Minibinder design against a bacterial DUF6884 domain-containing protein

A glutamate stands out on one helix of this bacterial DUF6884 domain-containing protein, its negative charge beside a patch of leucines and a valine. The site takes in that helix, the loop after it and a second helix, with arginines along one edge. The binder has 74 residues and four helices.

Target sequence: MKAHGGAGQDATGTGPPQSSSVFLVSCVSQKRSARSKARDLYISPWFVKAHGYIERTGMPWFILSAQYGLLEPDAEVEPYERTLNTMAVAQRREWARRVLEQLEPRLASVQQIVLLAGMRYREFLVPRLSAVCRVEVPLEGLGIGKQLHWFDIHAGVRP

Starting binder: MNLTREQRRLAGFFVMITFDEDELTEEIIDKIVKKIAKRHGFSEETTKEVKELLLRYAKDPEFAERLVDELERR

Predicted structure:
């Protein structure tokens, strides 16, 4: 019995074998105090809900870290204090340049990126990523309460 | 503009990662485009054709705008 795929005859299945979409999610300031997997490092309510939503979709994802740039969810990392929220524009542009260089080898077959990130994290990424693939920003324009609600009502639904 | 799928992908990656580059000399363009092409397995012919496109992109702002618009058209 295929417990998750529902019998194996499903024409679409649960995963996106035909999907070439990736989530990018921004880091948050509230972190654990000790080295951990990147996926477990960020403990704000926002990140916990975003992480839960992403995992329910089954799609691949990366973290946008103010310290490390593009970060694999399973990478072991030290906590840090760096944030884009206090960077000057030139520093944010340079951070974005680093992230885009890290992303380029990972985008060979990617057709869509879903960004779950605030303006300071996405402002220099979105215009450049658009040269390569579709870019969705589903939380754009929503305040924090509505973003948290969005994660709850879109449990496992791909954007 | 009439780009093949491979030309579009290579040009797109180049444009994406040269964000905020102040000066795109022929040497810099050649180095970057070949690096991307090798990583993704694009043919030498595609690489050569895209390099010529990117040399024009670097020199002609109106062409550059048209190229970016074309790459963003999905």
């Amino acid at each position: 019995m295929k417990a998750h795929g529902g019998a194996g005859q499903d024409a679409t299945g649960t995963g996106p074998p035909q999907s070439s979409s990736v989530f990018l999610v921004s880091c948050v300031s509230q972190k654990r105090s000790a080295r951990s997997k990147a996926r477990d490092l960020y403990i704000s309510p926002w990140f916990v809900k975003a992480h839960g939503y992403i995992e329910r979709t089954g799609m691949p994802w990366f973290i946008l870290s103010a310290q490390y740039g593009l970060l694999e969810p399973d990478a072991e990392v030290e906590p840090y204090e760096r944030t884009l929220n206090t960077m000057a524009v030139a520093q944010r542009r340079e951070w974005a340049r680093r992230v885009l260089e890290q992303l380029e080898p990972r985008l060979a077959s990617v057709q869509q990126i879903v960004l779950l990130a605030g303006m300071r994290y996405r402002e220099f990424l979105v215009p450049r990523l658009s040269a390569v693939c579709r870019v969705e920003v589903p939380l754009e324009g929503l305040g924090i309460g509505k973003q948290l609600h969005w994660f709850d009502i879109h449990a496992g639904v791909r954007p | 503009m009439n780009l093949t799928r491979e030309q579009r992908r290579l040009a797109g990656f180049f444009v994406m990662i040269t964000f905020d580059e102040d000066e795109l000399t022929e040497e810099i363009i050649d180095k970057i485009v070949k690096k991307i092409a090798k990583r993704h397995g694009f043919s030498e012919e595609t690489t050569k054709e895209v390099k010529e496109l990117l040399l024009r992109y670097a020199k002609d702002p109106e062409f550059a705008e048209r190229l970016v618009d074309e790459l963003e058209r999905r």

The glutamate is target E104, met at the start by binder R39 and H40, while the binder's first helix lies across the hydrophobic patch. Nothing here is measured: the structures are computed, and every outcome is inferred from them. Each design is compared with the template, the best design up to that point. All substitutions are in the binder, and residues numbered above 74 belong to the target.

Design 1. R5->Q, R9->N and M16->Q all fall in helix 1. R5 grazes target Q111, R9 hydrogen-bonds to the backbone of L107, A108 and V132, and M16 nestles among L100, E104, L107, R128, L129 and V132. The design scores far below the template, with no reliable placement on the target. Asparagine is probably too short for arginine's bonds, and glutamine too polar for a largely hydrophobic pocket.

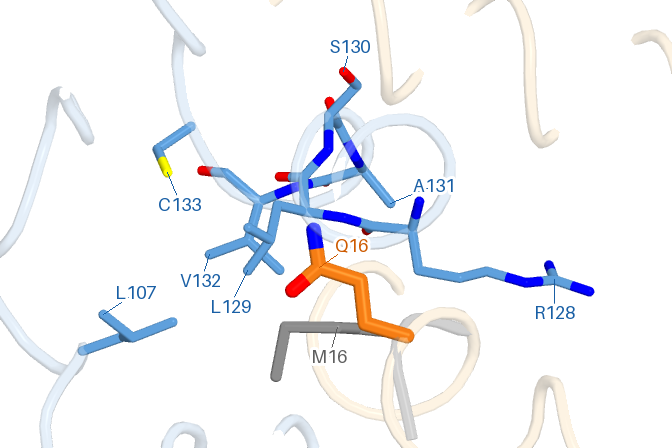
M16->Q overlaid on the template's pose near target L107, L129 and V132, with the old side chain gray, the new one orange and target residues blue. Dashes in these pictures mark polar contacts in a single prediction; a bond that most other predictions lack is treated as absent in the text.

Design 2. R9->Y replaces the backbone-binding arginine, F19->Y adds a hydroxyl to a ring resting on target L100 and R128, and L71->N changes a helix 4 residue that skims S130 and A131. The result scores far below the template. Its position on the target is uncertain, so no contacts can be read, though tyrosine is unlikely to reproduce arginine's spread of hydrogen bonds.

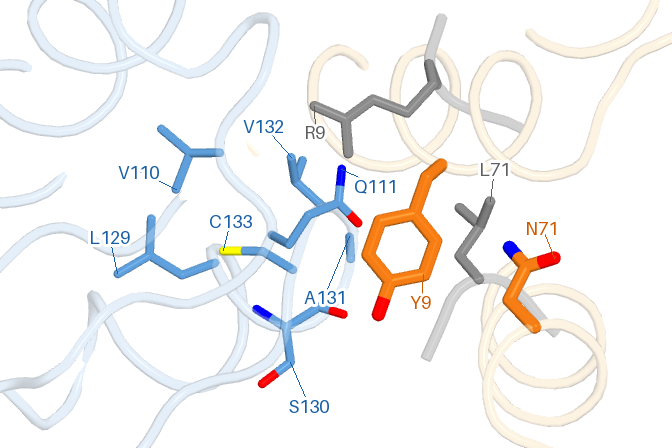
R9->Y and L71->N overlaid on the template's pose near target V110, S130, A131 and V132.

Design 3. R9->E reverses the charge facing the target's L107, A108 and V132 backbone, and L71->F enlarges a side chain in light contact with S130 and A131. This pair scores below the template. F71 settles against A131, but E9 makes no lasting contact. Backbone carbonyls need hydrogen-bond donors, which a carboxylate probably cannot supply.

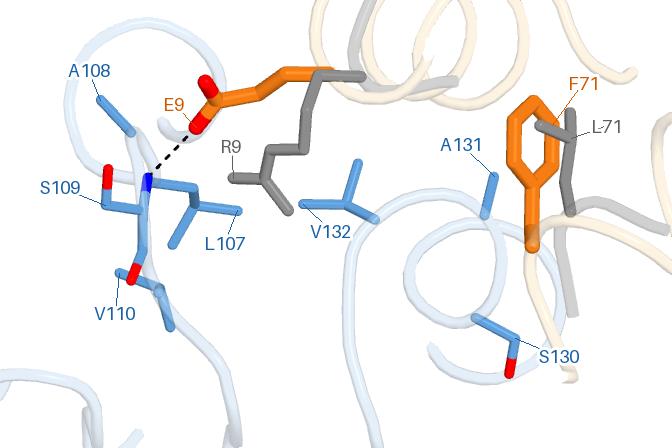
R9->E and L71->F with target L107, A108, A131 and V132.

Design 4. R9->F puts a nonpolar ring in place of the same arginine, while E72->D shortens a helix 4 glutamate lying against target S130. The design scores far below the template and cannot be docked with confidence. Phenylalanine's side chain forms none of R9's hydrogen bonds, a likely cost, although the aspartate may contribute.

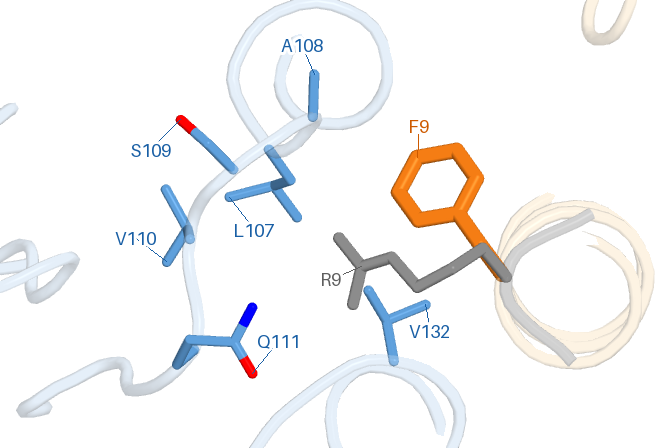
R9->F overlaid on the template's pose near target L107, A108 and V132.

Design 5. F13->M and M16->I rework the hydrophobic face of helix 1, where F13 covers target E104, L107 and V132 and M16 fills the pocket. Y57->E, in helix 3, is off the interface. Together they score below the template. M13 keeps only L107, and I16 only L100 and V132. Binder V15, F19 and V68 find new contacts, but R9 loses its bond to V132 and I17 leaves E101. The slimmer M13 and shorter, branched I16 seem to underfill the patch.

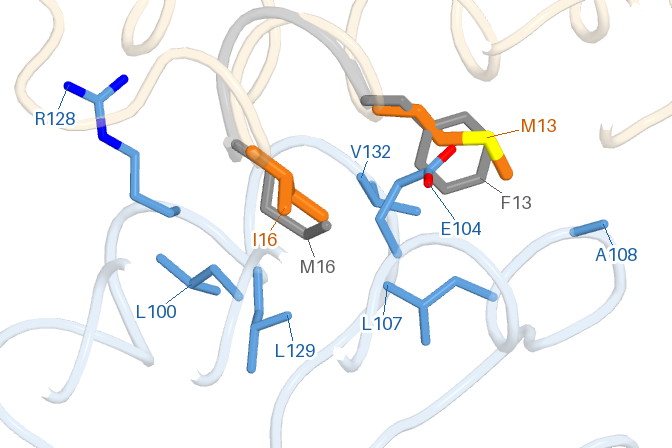
M16->I and F13->M with target L100, E104, L107 and V132.

Design 6. Y57->Q changes a residue with no regular target contact, and E72->D again shortens the one against target S130. The design scores below the template. Neither new side chain holds a contact. Aspartate may be too short to reach S130, though an effect of Q57 on the binder's fold is also possible.

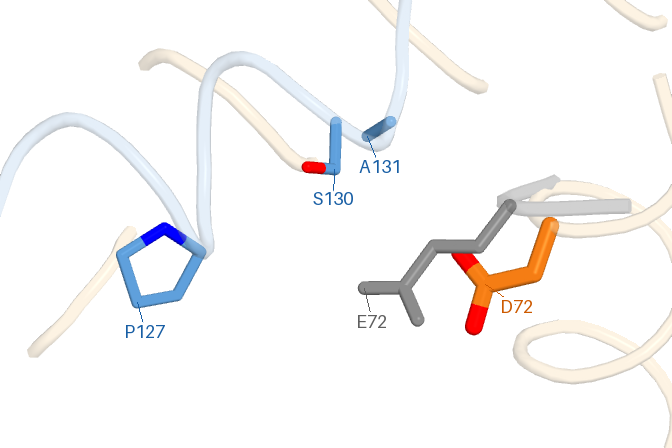
E72->D with target P127, S130 and A131.

Design 7. G12->D adds a side chain where helix 1 brushes target A131 and V132. R39->A removes helix 2's salt bridge to E104 and its packing on P105, and E72->N alters the S130 contact. The combination scores far below the template, and no dependable complex emerges. A charged group may not fit the gap that glycine leaves, but the three effects cannot be separated.

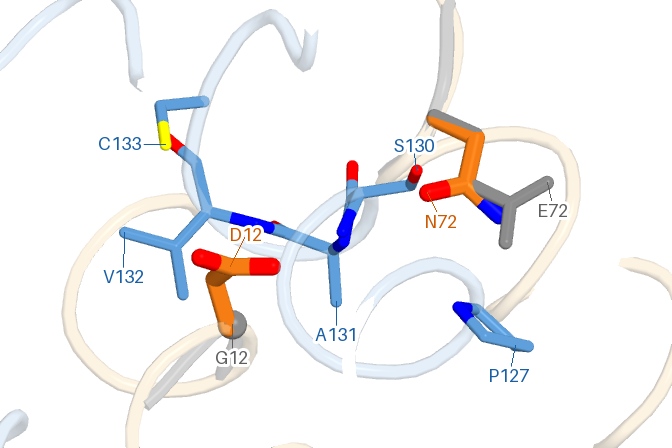
E72->N and G12->D overlaid on the template's pose near target S130, A131 and V132.

Design 8. R9->M and M16->L put hydrophobic side chains at the position that bonds to the target backbone and the one that fills the pocket. They score below the template. M9 merely leans on target A108, L16 keeps the pocket contacts except L107, and binder H40 slips off A108. Lost hydrogen bonds and leucine's shorter reach are both plausible causes.

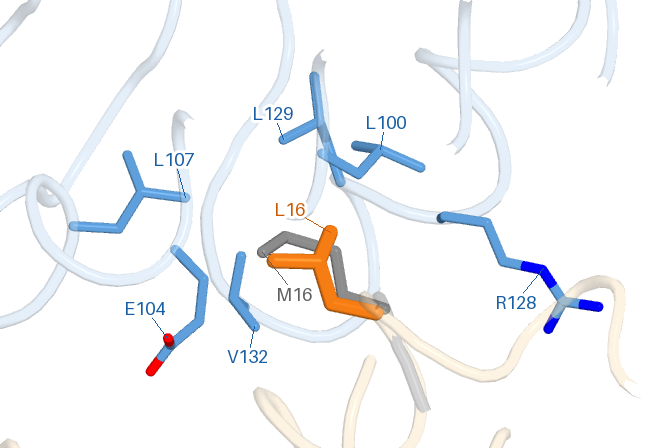
M16->L with target L100, L107, R128, L129 and V132.

Design 9. R39->S gives up the salt bridge to target E104 and the packing on P105, and E72->R reverses the charge beside S130. The design scores above the template and replaces it. S39 only grazes P105, and binder I17 leaves E101. R72, however, packs against S130 and hydrogen-bonds both to it and to the P127 backbone. These bonds probably outweigh the losses and the nearby positive charge of target R128.

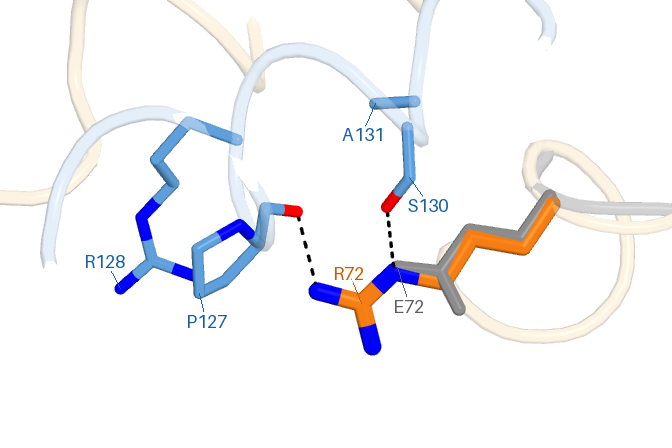
E72->R with target P127, R128 and S130.

Design 10. R9->I removes hydrogen bonds that now also reach the backbone of target V110. D20->L changes a loop residue at the fringe of R93 and R97, and L71->H one that now rests on A131. This design scores far below the template, without a trustworthy pose. Isoleucine's inability to replace the arginine's bonds is a likely factor.

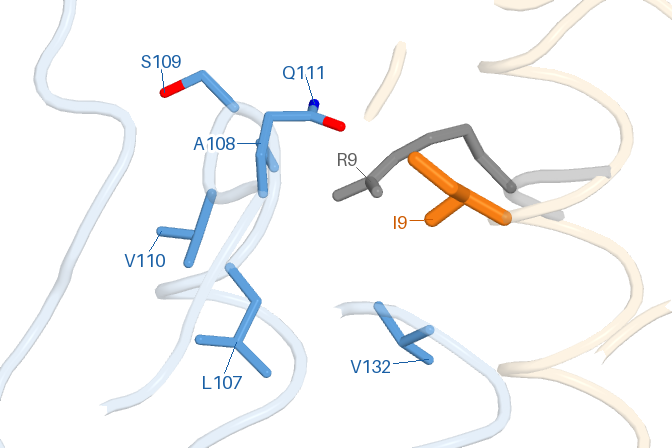
R9->I overlaid on the template's pose near target L107, A108, V110 and V132.

Design 11. H40->N replaces a helix 2 histidine that bonds to the side chain and backbone of target E104 and packs against E104 and A108. R72->K changes the residue bonded to P127 and S130. The pair scores below the template. N40 retains only the E104 side-chain bond, while K72 keeps the P127 bond and S130 packing but loses the S130 bond. Each smaller group appears to do only part of the job.

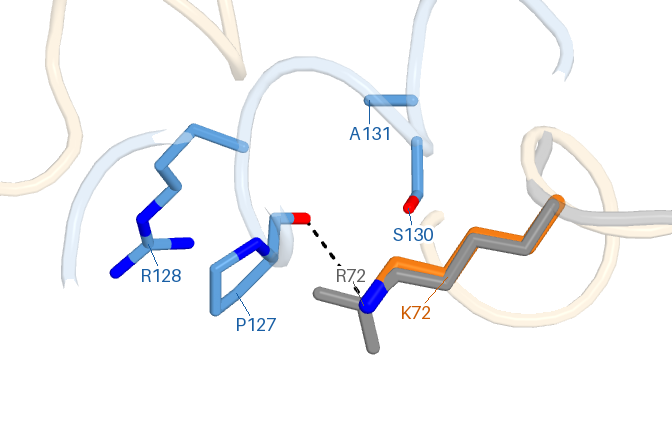
R72->K with target P127, R128 and S130.

Design 12. I17->V trims a helix 1 residue lying on target E104, and D20->P stiffens the following loop at a position that skirts R93 and R97. Scoring above the template, this design is carried forward. V17 touches both E101 and E104, while P20 just brushes R128. Elsewhere in the binder, T18 gains a backbone hydrogen bond to R128, F19 reaches R93 and D22 forms a salt bridge with R97, although R9 lets go of V110. Proline may hold the loop in a shape that suits the target's arginines, but it is not tested apart from the valine.

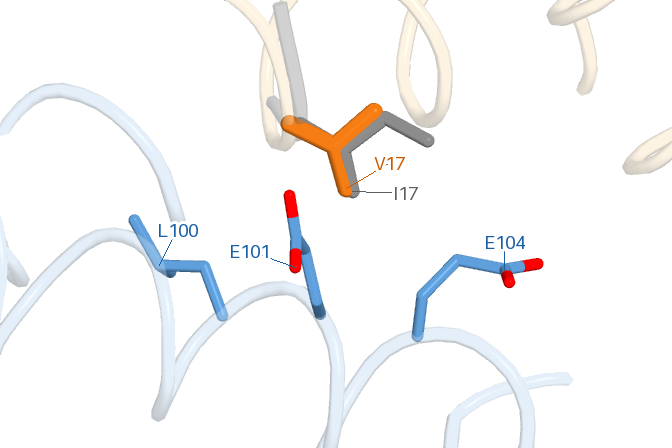
I17->V with target L100, E101 and E104.

Design 13. D22->N neutralizes the loop's partner for target R97, and L71->E puts a charge against A131. The design scores far below the template, and its binding mode is unresolved. Losing a salt bridge and pressing a carboxylate onto a nonpolar spot could each be responsible.

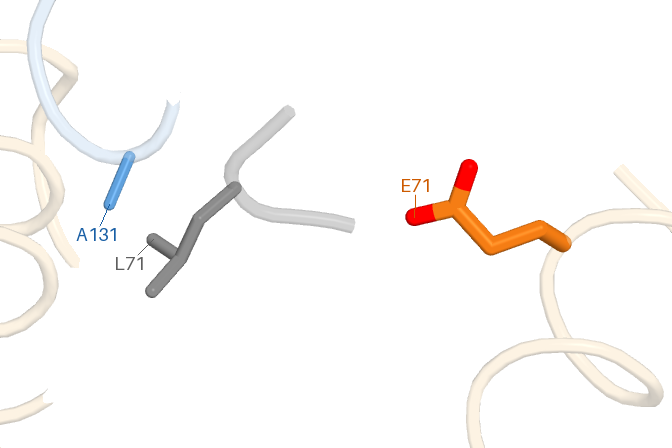
L71->E overlaid on the template's pose beside target A131.

Design 14. D30->E, E45->K and D69->E lie in helices 2, 3 and 4 respectively, and none of the old residues keeps in touch with the target. The design scores above the template and takes its place. The new residues make no regular contacts either, so the interface does not explain the gain. Greater helix stability or a shift in overall charge is possible.

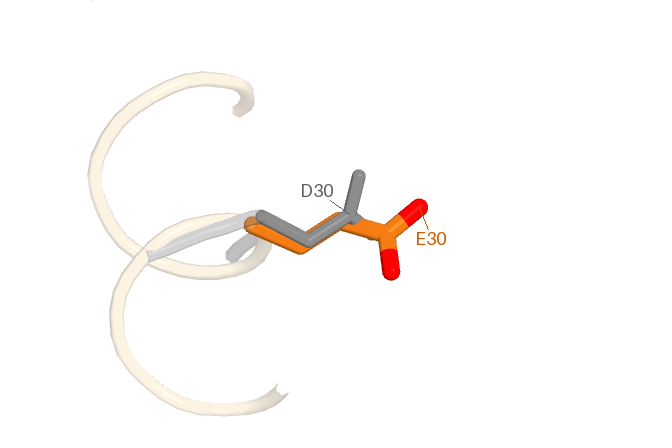
D30->E, with no target residue near enough to draw.

Design 15. R9->K keeps the positive charge facing the target's L107, A108 and V132 backbone, and E21->R reverses a loop charge that grazes R93. The result scores below the template. K9 only skims A108, R21 holds no contact, and binder D22 loses R97, despite added contacts from binder R72 and R74. Arginine's broad guanidinium group seems to matter beyond its charge, and R21 may be repelled by the target's arginines.

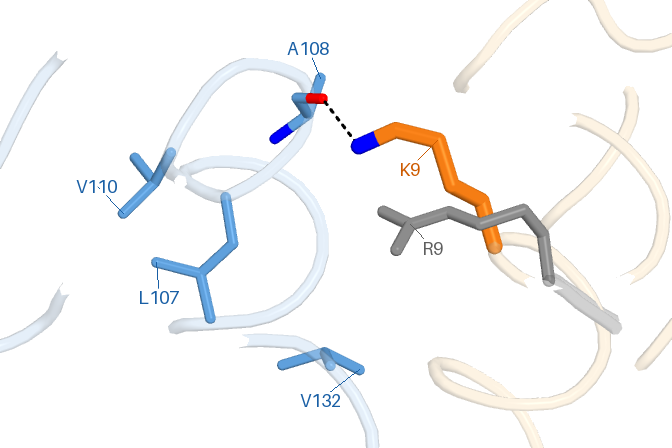
R9->K with target L107, A108 and V132.

Design 16. R9->Y again replaces the backbone-binding arginine, and F19->E replaces a ring now lying against target R93, R97, L100 and R128. The design scores far below the template. Y9 bonds to the V110 backbone and packs on V132, while E19 forms salt bridges with R97 and R128 but leaves R93 and L100. Binder M16, H40 and R74 also gain contacts. These apparently cannot make up for the lost ring and R9's bonds.

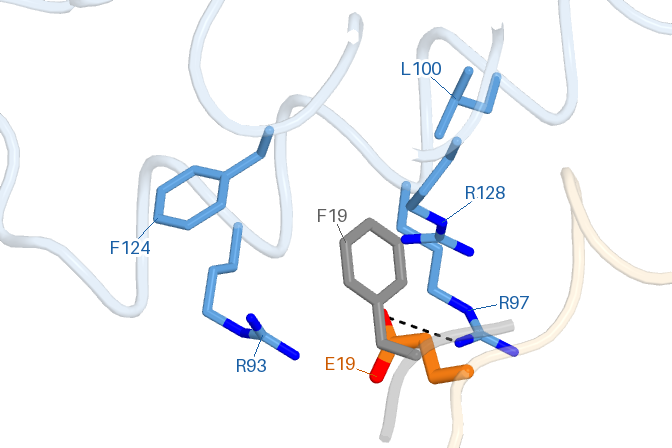
F19->E with target R93, R97, L100 and R128.

Design 17. P20->E removes the loop proline that brushes target R128, D22->Y removes the salt bridge to R97, and S39->R restores arginine where serine lightly touches E104 and P105. The three score far below the template. R39 regains its E104 salt bridge and, with binder H40, packs on P105. But E20 only grazes R128, Y22 holds no contact, and binder T18 loses its bond to R128. The loop's weakened hold is the likely cause.

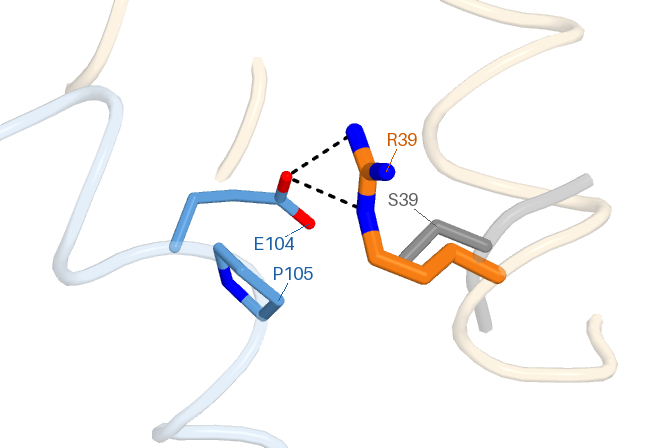
S39->R with target E104 and P105.

Design 14 is the best overall, carrying I17->V, D20->P, D30->E, R39->S, E45->K, D69->E and E72->R. It scores far above the starting binder, and its interface is predicted with confidence.

Final binder: MNLTREQRRLAGFFVMVTFPEDELTEEIIEKIVKKIAKSHGFSEKTTKEVKELLLRYAKDPEFAERLVEELRRR

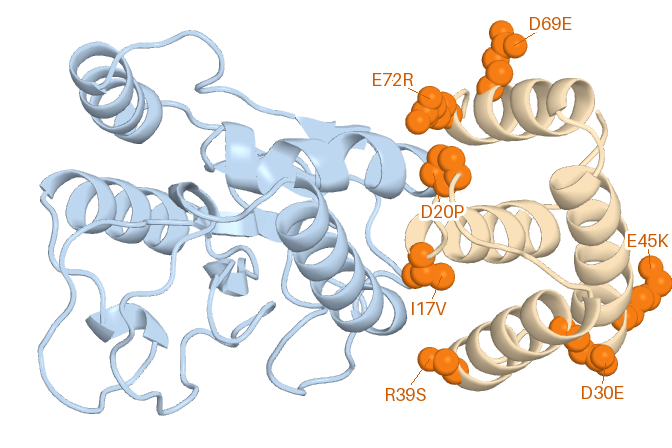
The final complex, with the target pale blue, the binder pale orange and side chains that differ from the start as orange spheres.

The predictions favor a hydrophobic center ringed by hydrogen bonds. Binder F13 and M16 cover the target's L100, L107, L129 and V132 patch, with a broad ring and a long, flexible side chain. R9 ties down the backbone of L107, A108 and V132. Every design that replaces it scores below its template, lysine included, although it is never changed alone. H40 engages target E104, where a salt bridge from position 39 appears dispensable.

At the edges, the predictions favor arginine at binder position 72 for target P127 and S130, and leucine at 71 against A131. The target's arginines are best met by a loop with aromatic F19, proline at 20 and negative D22. Since substitutions always come in groups, these preferences are inferences. They argue against polar or shorter residues at 16, a charge at 12, 19 or 71, and giving up R9 or D22.